# Shaping a nanobody against an eL8/eL30-family protein

The starting design is a 121-residue nanobody aimed at a ribosomal protein eL8/eL30/eS12/Gadd45 domain-containing protein. All structures and binding effects here are model predictions, not experimental findings.

Target sequence: MNNKDKALNLLGLAQRAGKLVTGQGPVLESIRSKRGYYVILAKDASPRSIKQFTDKCHSYEIALNLDYTSEEISRAIGKNRKSCSLTDRGFAKSFASLHR

Starting nanobody: EVQLVESGGGLVQAGGSLRLSCAASGRPSDENVFGWFRQAPGKERTFVARIVRISGTTYYADSVKGRFTISRDNAKNTVYLQMNSLKPEDTAIYYCAASRVVGLSEGYAYWGQGTQVTVSS

The two are predicted to dock like this:
């Protein structure tokens, strides 16, 4: 199993553990409140969304990953979503280690 | 692995311009952000500019906004820093860096060896 598959499985685990916030509004709020430690946004999201998330993550110094498509993210978490945020430091650290 | 090599540093008079280049080689397809950092003598390395690969979006430290421009040539796998209206305070070793993630000042995985920029009054 490669690191991308391991990372997507980790998102699924985080979702089931209640440690993943999904959807644009809730994810952006997790950035502003610094309760989100690592954000994943679909690389096929609109240019406007990519700019919005990039600006917020830059300003609040929150990691932003753009390696996955909406389909990959949605399959991993069991919902149609373009964005999610890891709200647990342990999950965030583990996810980050797979994208060194 | 990614290897980063900076060039274009040198001695320039205040008010002058320099263009730094950072050539990336190896397997750079996974990096999502490239950045420039600088370290003045006796000081910590600080953020200067970054560019997001997929969107082309750029960010600048307040001290360089309006004077410095970061850009990227995807065909050449090269990132540039155009430095205009240089001041003695810009004197530093300039480092190119690459990361898979956007938004962090720490956690850049790949760094060049640096190029000296000296701005004389």
């Amino acid at each position: 199993m490669n690191n991308k598959d391991k990372a997507l499985n980790l998102l699924g685990l985080a979702q089931r553990a209640g440690k993943l916030v999904t959807g644009q509004g809730p994810v952006l709020e997790s950035i502003r409140s610094k309760r989100g430690y690592y954000v994943i946004l679909a690389k096929d999201a609109s240019p406007r969304s990519i700019k919005q998330f990039t600006d917020k993550c830059h300003s609040y110094e929150i990691a932003l990953n753009l390696d996955y498509t909406s389909e990959e993210i949605s399959r991993a978490i069991g919902k149609n979503r373009k964005s999610c945020s890891l709200t647990d430091r342990g999950f965030a650290k583990s996810f980050a280690s797979l994208h060194r | 692995e990614v290897q980063l090599v900076e060039s274009g540093g040198g001695l320039v008079q205040a008010g002058g311009s320099l263009r730094l280049s950072c050539a990336a080689s190896g397997r750079p397809s996974d990096e999502n952000v490239f950045g420039w950092f600088r370290q003045a003598p006796g000081k910590e390395r600080t953020f200067v500019a970054r560019i997001v690969r997929i969107s082309g979006t750029t960010y600048y430290a307040d001290s360089v906004k309006g004077r410095f421009t970061i850009s990227r040539d995807n065909a050449k796998n090269t990132v540039y820093l155009q430095m205009n209206s240089l001041k003695p305070e810009d004197t530093a070793i300039y480092y190119c860096a690459a990361s898979r993630v956007v938004g962090l000042s720490e956690g850049y995985a790949y760094w060049g060896q640096g190029t000296q920029v000296t701005v004389s009054s």

Residues are numbered sequentially along each chain, without an antibody scheme.

The nanobody's CDR3 lies along a target loop: V101 and L104 rest on target A63, while V102 pairs backbone to backbone with target L64. Binder Y59 in CDR2 and F47 in the framework meet a neighbouring target helix. At the edges, binder N32 hydrogen-bonds to target D67, and binder I54 touches target K43.

Each step is compared with the reference, the best design so far.

## CDR3 along the target loop

Is R to I at position 100 a predicted improvement over the reference?

Result: No, it's a step backward. Binder R100 lies against target H99, and with isoleucine the model finds no convincing pose. A short, branched hydrocarbon probably lacks the reach and charge to suit this polar corner near target D67.

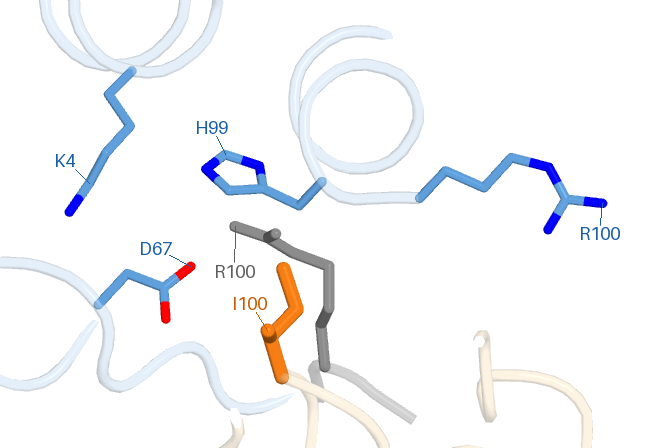
R to I at position 100, with the old side chain gray, the new one orange, and target K4, D67, H99 and R100 blue. These views use one predicted model apiece and draw its polar contacts as dashes; a bond that most other predictions lack is treated as absent in the text.

Is S to D at position 105 expected to be an upgrade for binding?

Result: No, it's a downgrade. Binder S105 only grazes target E61, and the aspartate variant has no reliable placement. Repulsion between two neighbouring carboxylates is a plausible cause.

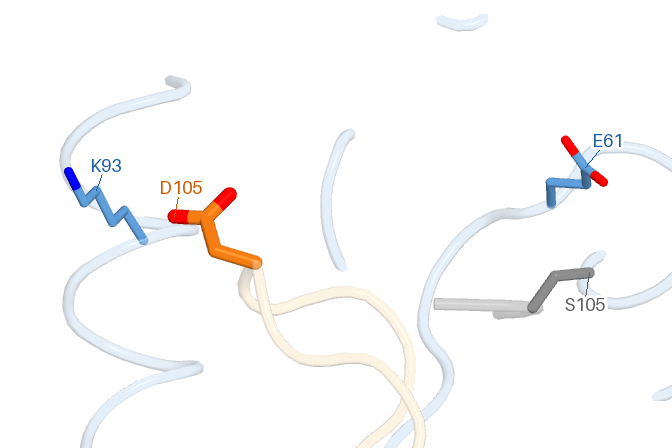
S to D at position 105, laid onto the reference pose near target E61 and K93.

So if we introduce G to D at position 103, does predicted binding go down?

Result: Yes, it drops. Binder G103 skims target C57, H58, E61 and I62, whereas the variant cannot be docked with confidence. Glycine may fit precisely because it has no side chain to accommodate.

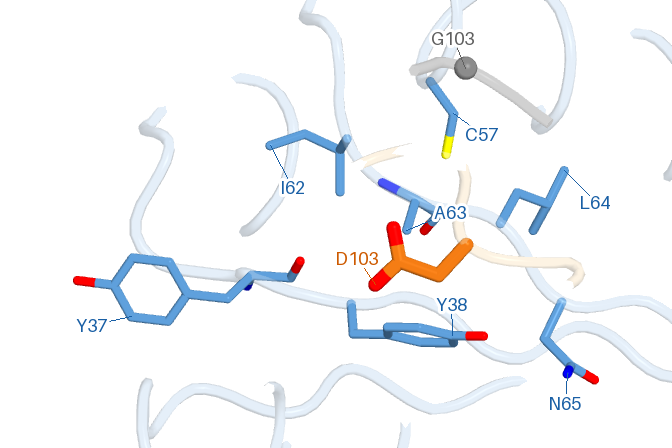
G to D at position 103, laid onto the reference pose near target C57, I62, A63 and L64.

## Contacts across the three binder loops

How do N to F at position 32 and Y to I at position 59 together affect modelled recognition?

Result: Recognition suffers. In the reference, binder N32 hydrogen-bonds to target D67, while Y59 bonds to target D55 and leans on T54 and H58. Neither new side chain can form hydrogen bonds, and the pose becomes uncertain. This step cannot separate the two effects.

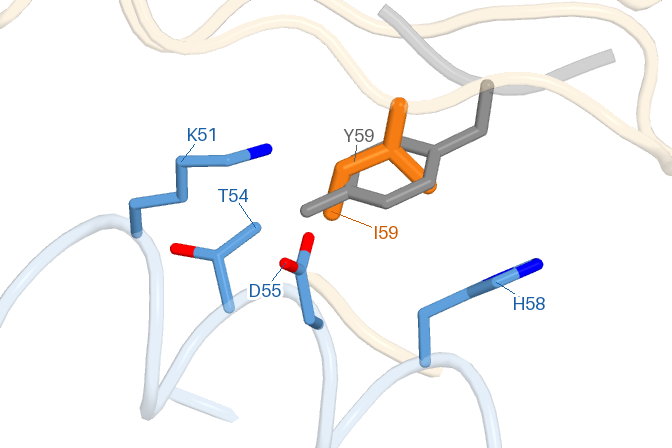
Y to I at position 59, beside target K51, T54, D55 and H58.

Say we engineer V to P at position 101. Is the prediction a gain, a loss or no real change?

Result: A loss. Binder V101 rests on target A63, but the proline variant settles into no clear arrangement. Its ring may distort the backbone just where V102 pairs with target L64.

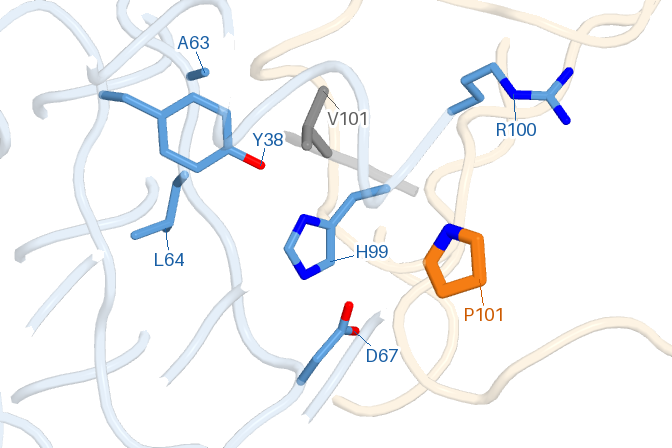
V to P at position 101, laid onto the reference pose near target Y38, A63 and L64.

Do S to F at position 29 and T to I at position 57 improve predicted binding?

Result: No, the pair is on par with the reference. Binder position 29 has no lasting target contact either way. Position 57 goes from brushing target K51 and D55 to sitting against I50 and K51, without an overall benefit. The starting design remains the reference.

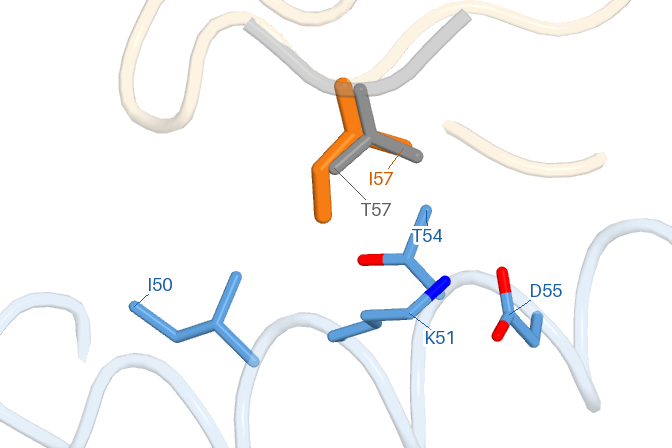
T to I at position 57, beside target I50, K51, T54 and D55.

## The target helix and the flanking residues

Is R to L at position 50 an upgrade in the model?

Result: Yes, a large one, and it becomes the reference. Binder R50 hardly reaches target H58, while leucine packs against it. A compact, nonpolar side chain probably suits the histidine ring better than a long, charged one that is costly to bury.

The rest of CDR2 adjusts too. Binder I54, S55 and T57 gain contact with target L66, I50 and K51, respectively, while binder Y59 loses its packing on target T54 and its hydrogen bonds to D55.

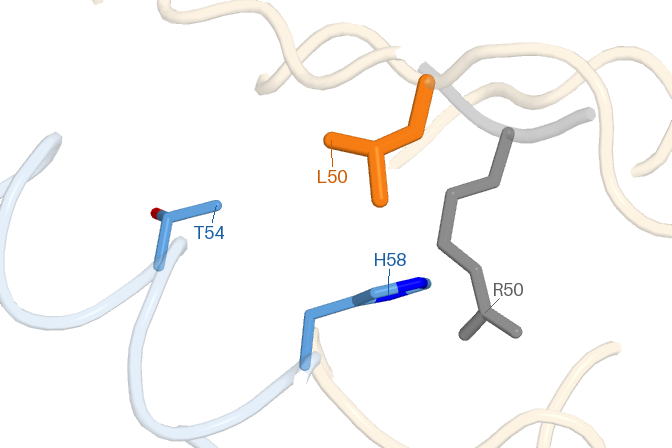
R to L at position 50, beside target T54 and H58.

If we introduce N to F at position 32 alone, does computed binding go down?

Result: Yes, sharply. The hydrogen bond to target D67 disappears, and phenylalanine finds no steady partner. Binder E31 gains a salt bridge to target K43 but also presses against the like-charged D67. Binder I54 leaves target L66, and S105 loses a bond to target E61. The cost may reflect this wider disturbance as much as the missing amide.

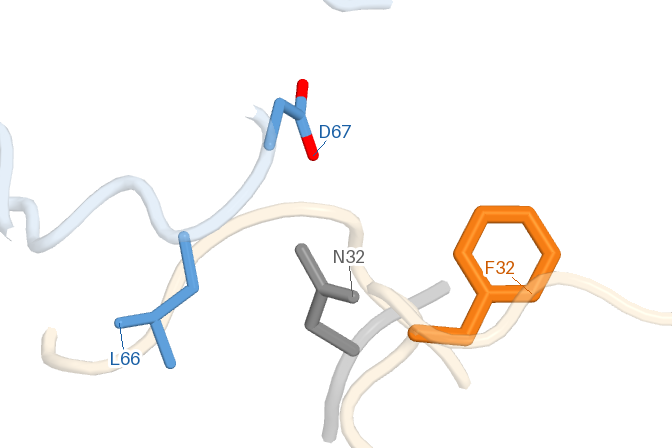
N to F at position 32, near target L66 and D67.

What does S to G at position 105 do to predicted recognition?

Result: Recognition suffers badly. In this reference, binder S105 bonds to target E61 through both backbone and side chain, whereas glycine scarcely touches it. Binder L104 also slips off target I62 and A63, although V102 gains contact with target H58. Losing the hydroxyl and adding flexibility may loosen this end of CDR3.

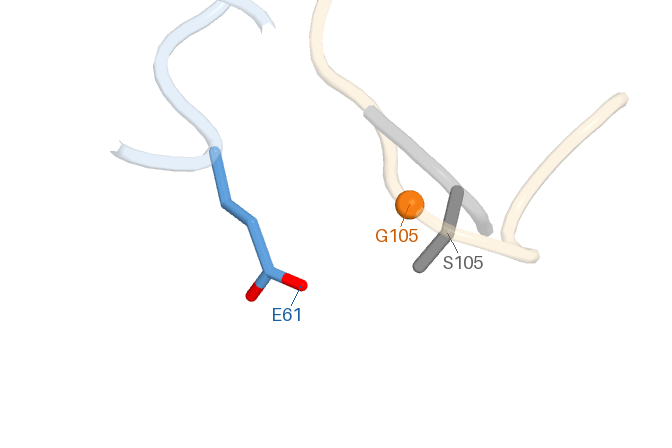
S to G at position 105, next to target E61.

## CDR3 packing and its CDR2 neighbours

Say we engineer S to D at position 55 and V to A at position 101. Gain, loss or no real change in modelled binding?

Result: A large loss. Binder S55 sits against target I50, and V101 now covers target A63 and L64. The variant yields no dependable pose. A charge beside isoleucine or reduced hydrophobic cover could each be responsible.

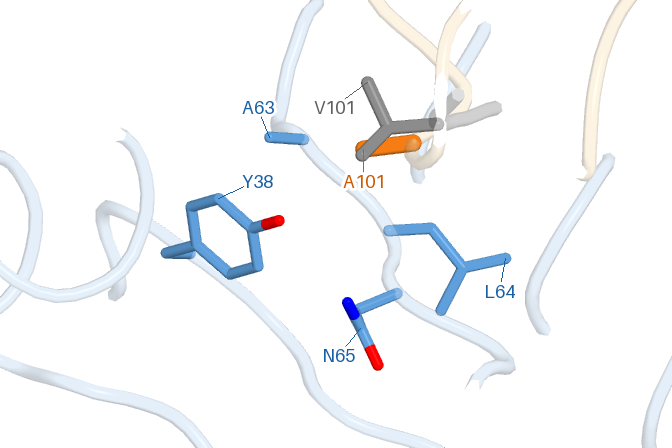
V to A at position 101, near target Y38, A63, L64 and N65.

Are V to L at position 101 and V to Q at position 102 a predicted improvement?

Result: No, they are a long step backward. Both binder valines contact target L64, with V102 also touching T54 and supplying the backbone pairing. After the substitutions, the model cannot place the nanobody reliably. Longer side chains, one of them polar, may fit this patch poorly, though neither is tested alone here.

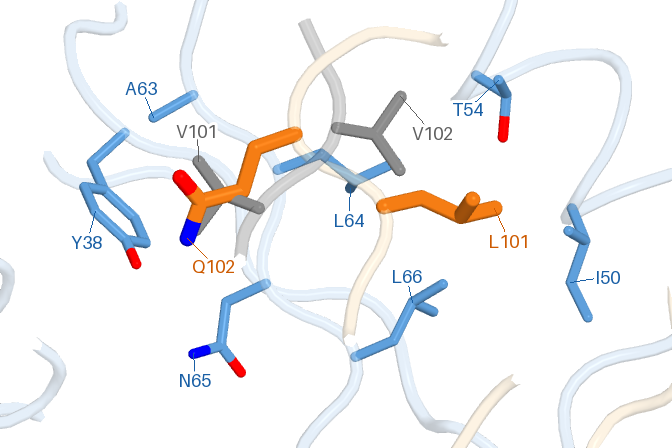
V to L at position 101 and V to Q at position 102, near target T54, A63, L64 and L66.

Is G to N at position 103 expected to be an upgrade?

Result: No, it's a severe downgrade. Glycine's light contact with target C57, H58, E61 and I62 gives way to an unresolved pose. Asparagine is neutral yet fails like aspartate, suggesting a problem of space or backbone shape beyond charge.

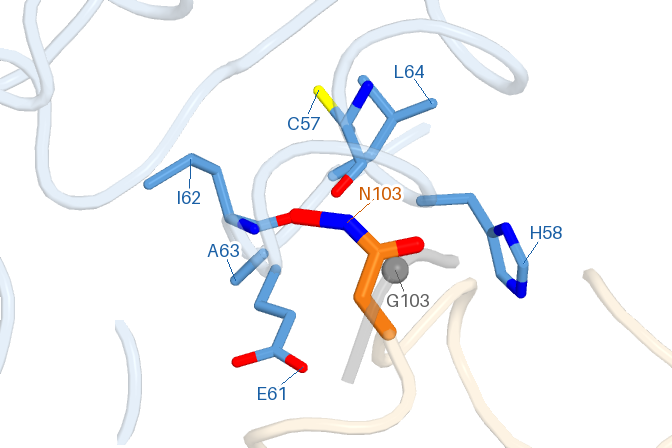
G to N at position 103, among target C57, H58, E61 and I62.

## Around target D55 and E61

If we introduce S to G at position 55 and S to T at position 105, does predicted binding go down?

Result: No, it goes up, and both substitutions enter the reference. Glycine largely withdraws from target I50, and threonine only brushes target E61, where serine made hydrogen bonds. Binder Y59 regains packing on target T54 and bonds to the backbone of T54 and D55. Meanwhile, binder N32 loses its bond to target D67, and F47 and L50 leave target H58. These contacts don't readily explain the gain, and neither substitution can take sole credit.

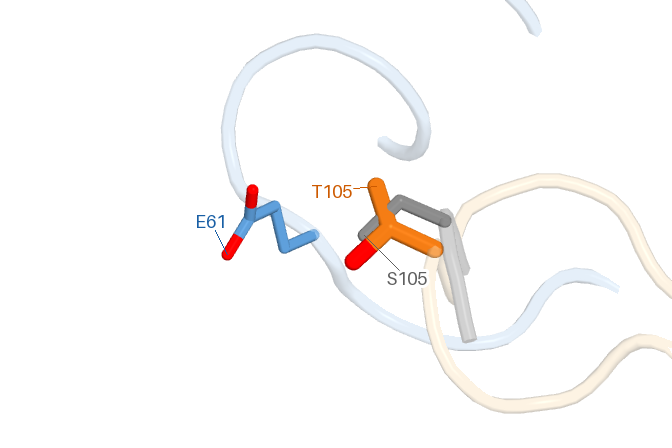
S to T at position 105, next to target E61.

How does Y to N at position 59 affect modelled recognition?

Result: Recognition improves, giving a new reference. Asparagine keeps a hydrogen bond to target D55 but gives up tyrosine's backbone bonds and its packing on T54 and H58. Binder F47 and L50 return to target H58, and N32 to target D67, while I54 and V101 lose contact with target L66 and N65. The smaller side chain may let its neighbours settle against the helix.

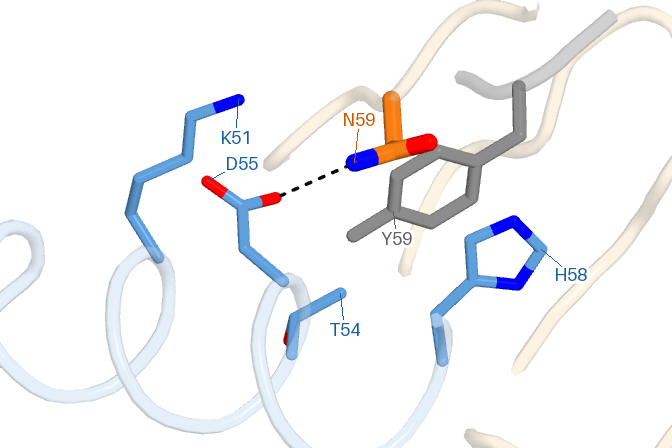
Y to N at position 59, beside target K51, T54, D55 and H58.

## The middle of CDR3

Say we engineer V to L at position 101 by itself. Is the predicted effect a gain, a loss or no real change?

Result: A loss. The binder side chain shifts from target A63 and L64 to Y38 and N65. Leucine appears to overshoot the patch that valine fits.

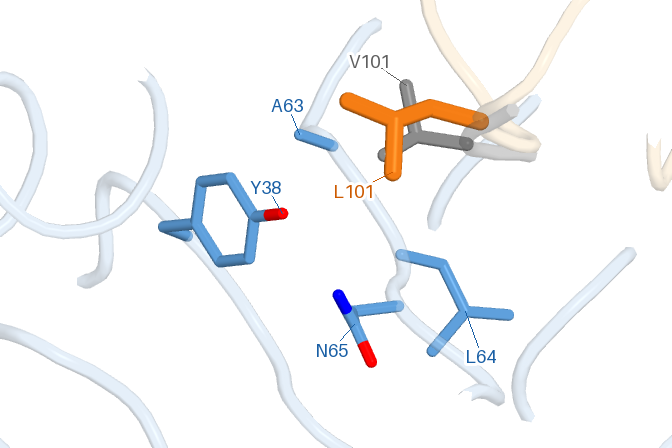
V to L at position 101, near target Y38, A63, L64 and N65.

Is G to P at position 103 an improvement in computed binding?

Result: No, it's a major step backward. Of the target residues that glycine skims, proline brushes only H58. Binder V101 comes off target A63, L104 leaves I62, and T105 loses the backbone bond it makes to target E61 in this reference. The rigid ring probably bends the loop out of position.

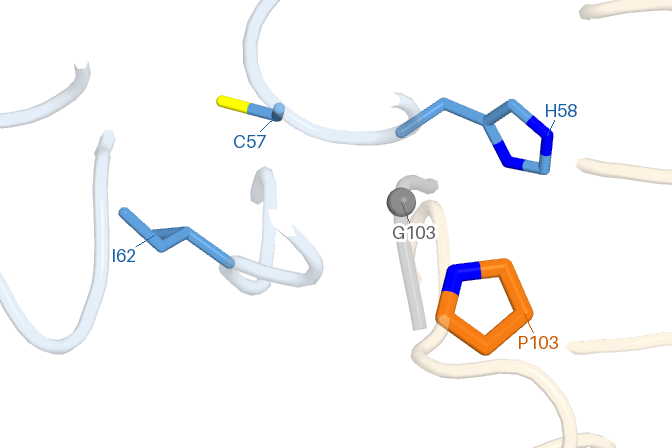
G to P at position 103, near target C57, H58 and I62.

## What this target wants

The best design is predicted to bind far better than the start, with a confidently modelled interface. It carries R to L at position 50, S to G at position 55, Y to N at position 59 and S to T at position 105.

Final nanobody: EVQLVESGGGLVQAGGSLRLSCAASGRPSDENVFGWFRQAPGKERTFVALIVRIGGTTNYADSVKGRFTISRDNAKNTVYLQMNSLKPEDTAIYYCAASRVVGLTEGYAYWGQGTQVTVSS

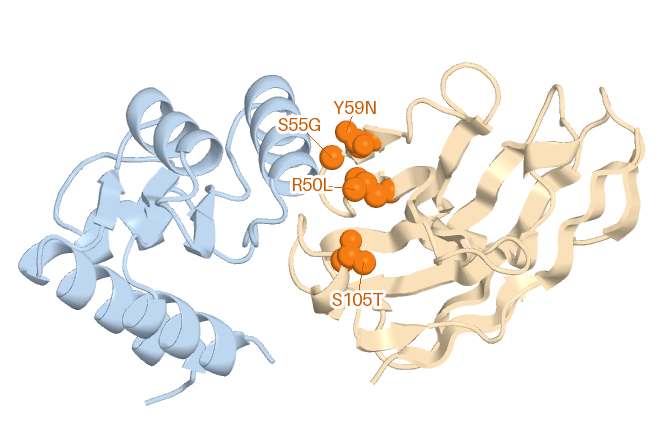
The final complex, with the target pale blue, the binder pale orange, and side chains that differ from the start as orange spheres.

Along the target's E61 to L64 loop, the predictions favor a close-fitting CDR3. That means valines at binder positions 101 and 102, backbone pairing with target L64, glycine at 103, and L104 lying across the loop. Position 105 does best with a small hydroxyl-bearing side chain, and threonine bonds to target E61 in the final model.

On the helix, they favor nonpolar packing against target H58 from binder L50 and F47, with a compact hydrogen-bonding residue at 59 for target D55. Binder T57 and the backbone of T58 meet target K51. At the edge, binder N32 hydrogen-bonds to target D67, while binder R100 forms a salt bridge with D67 and rests on H99.

The predictions disfavor aspartate or glycine at binder position 105, proline or leucine at 101, bulky hydrophobic replacements at 32 and 100, and every replacement tried for G103.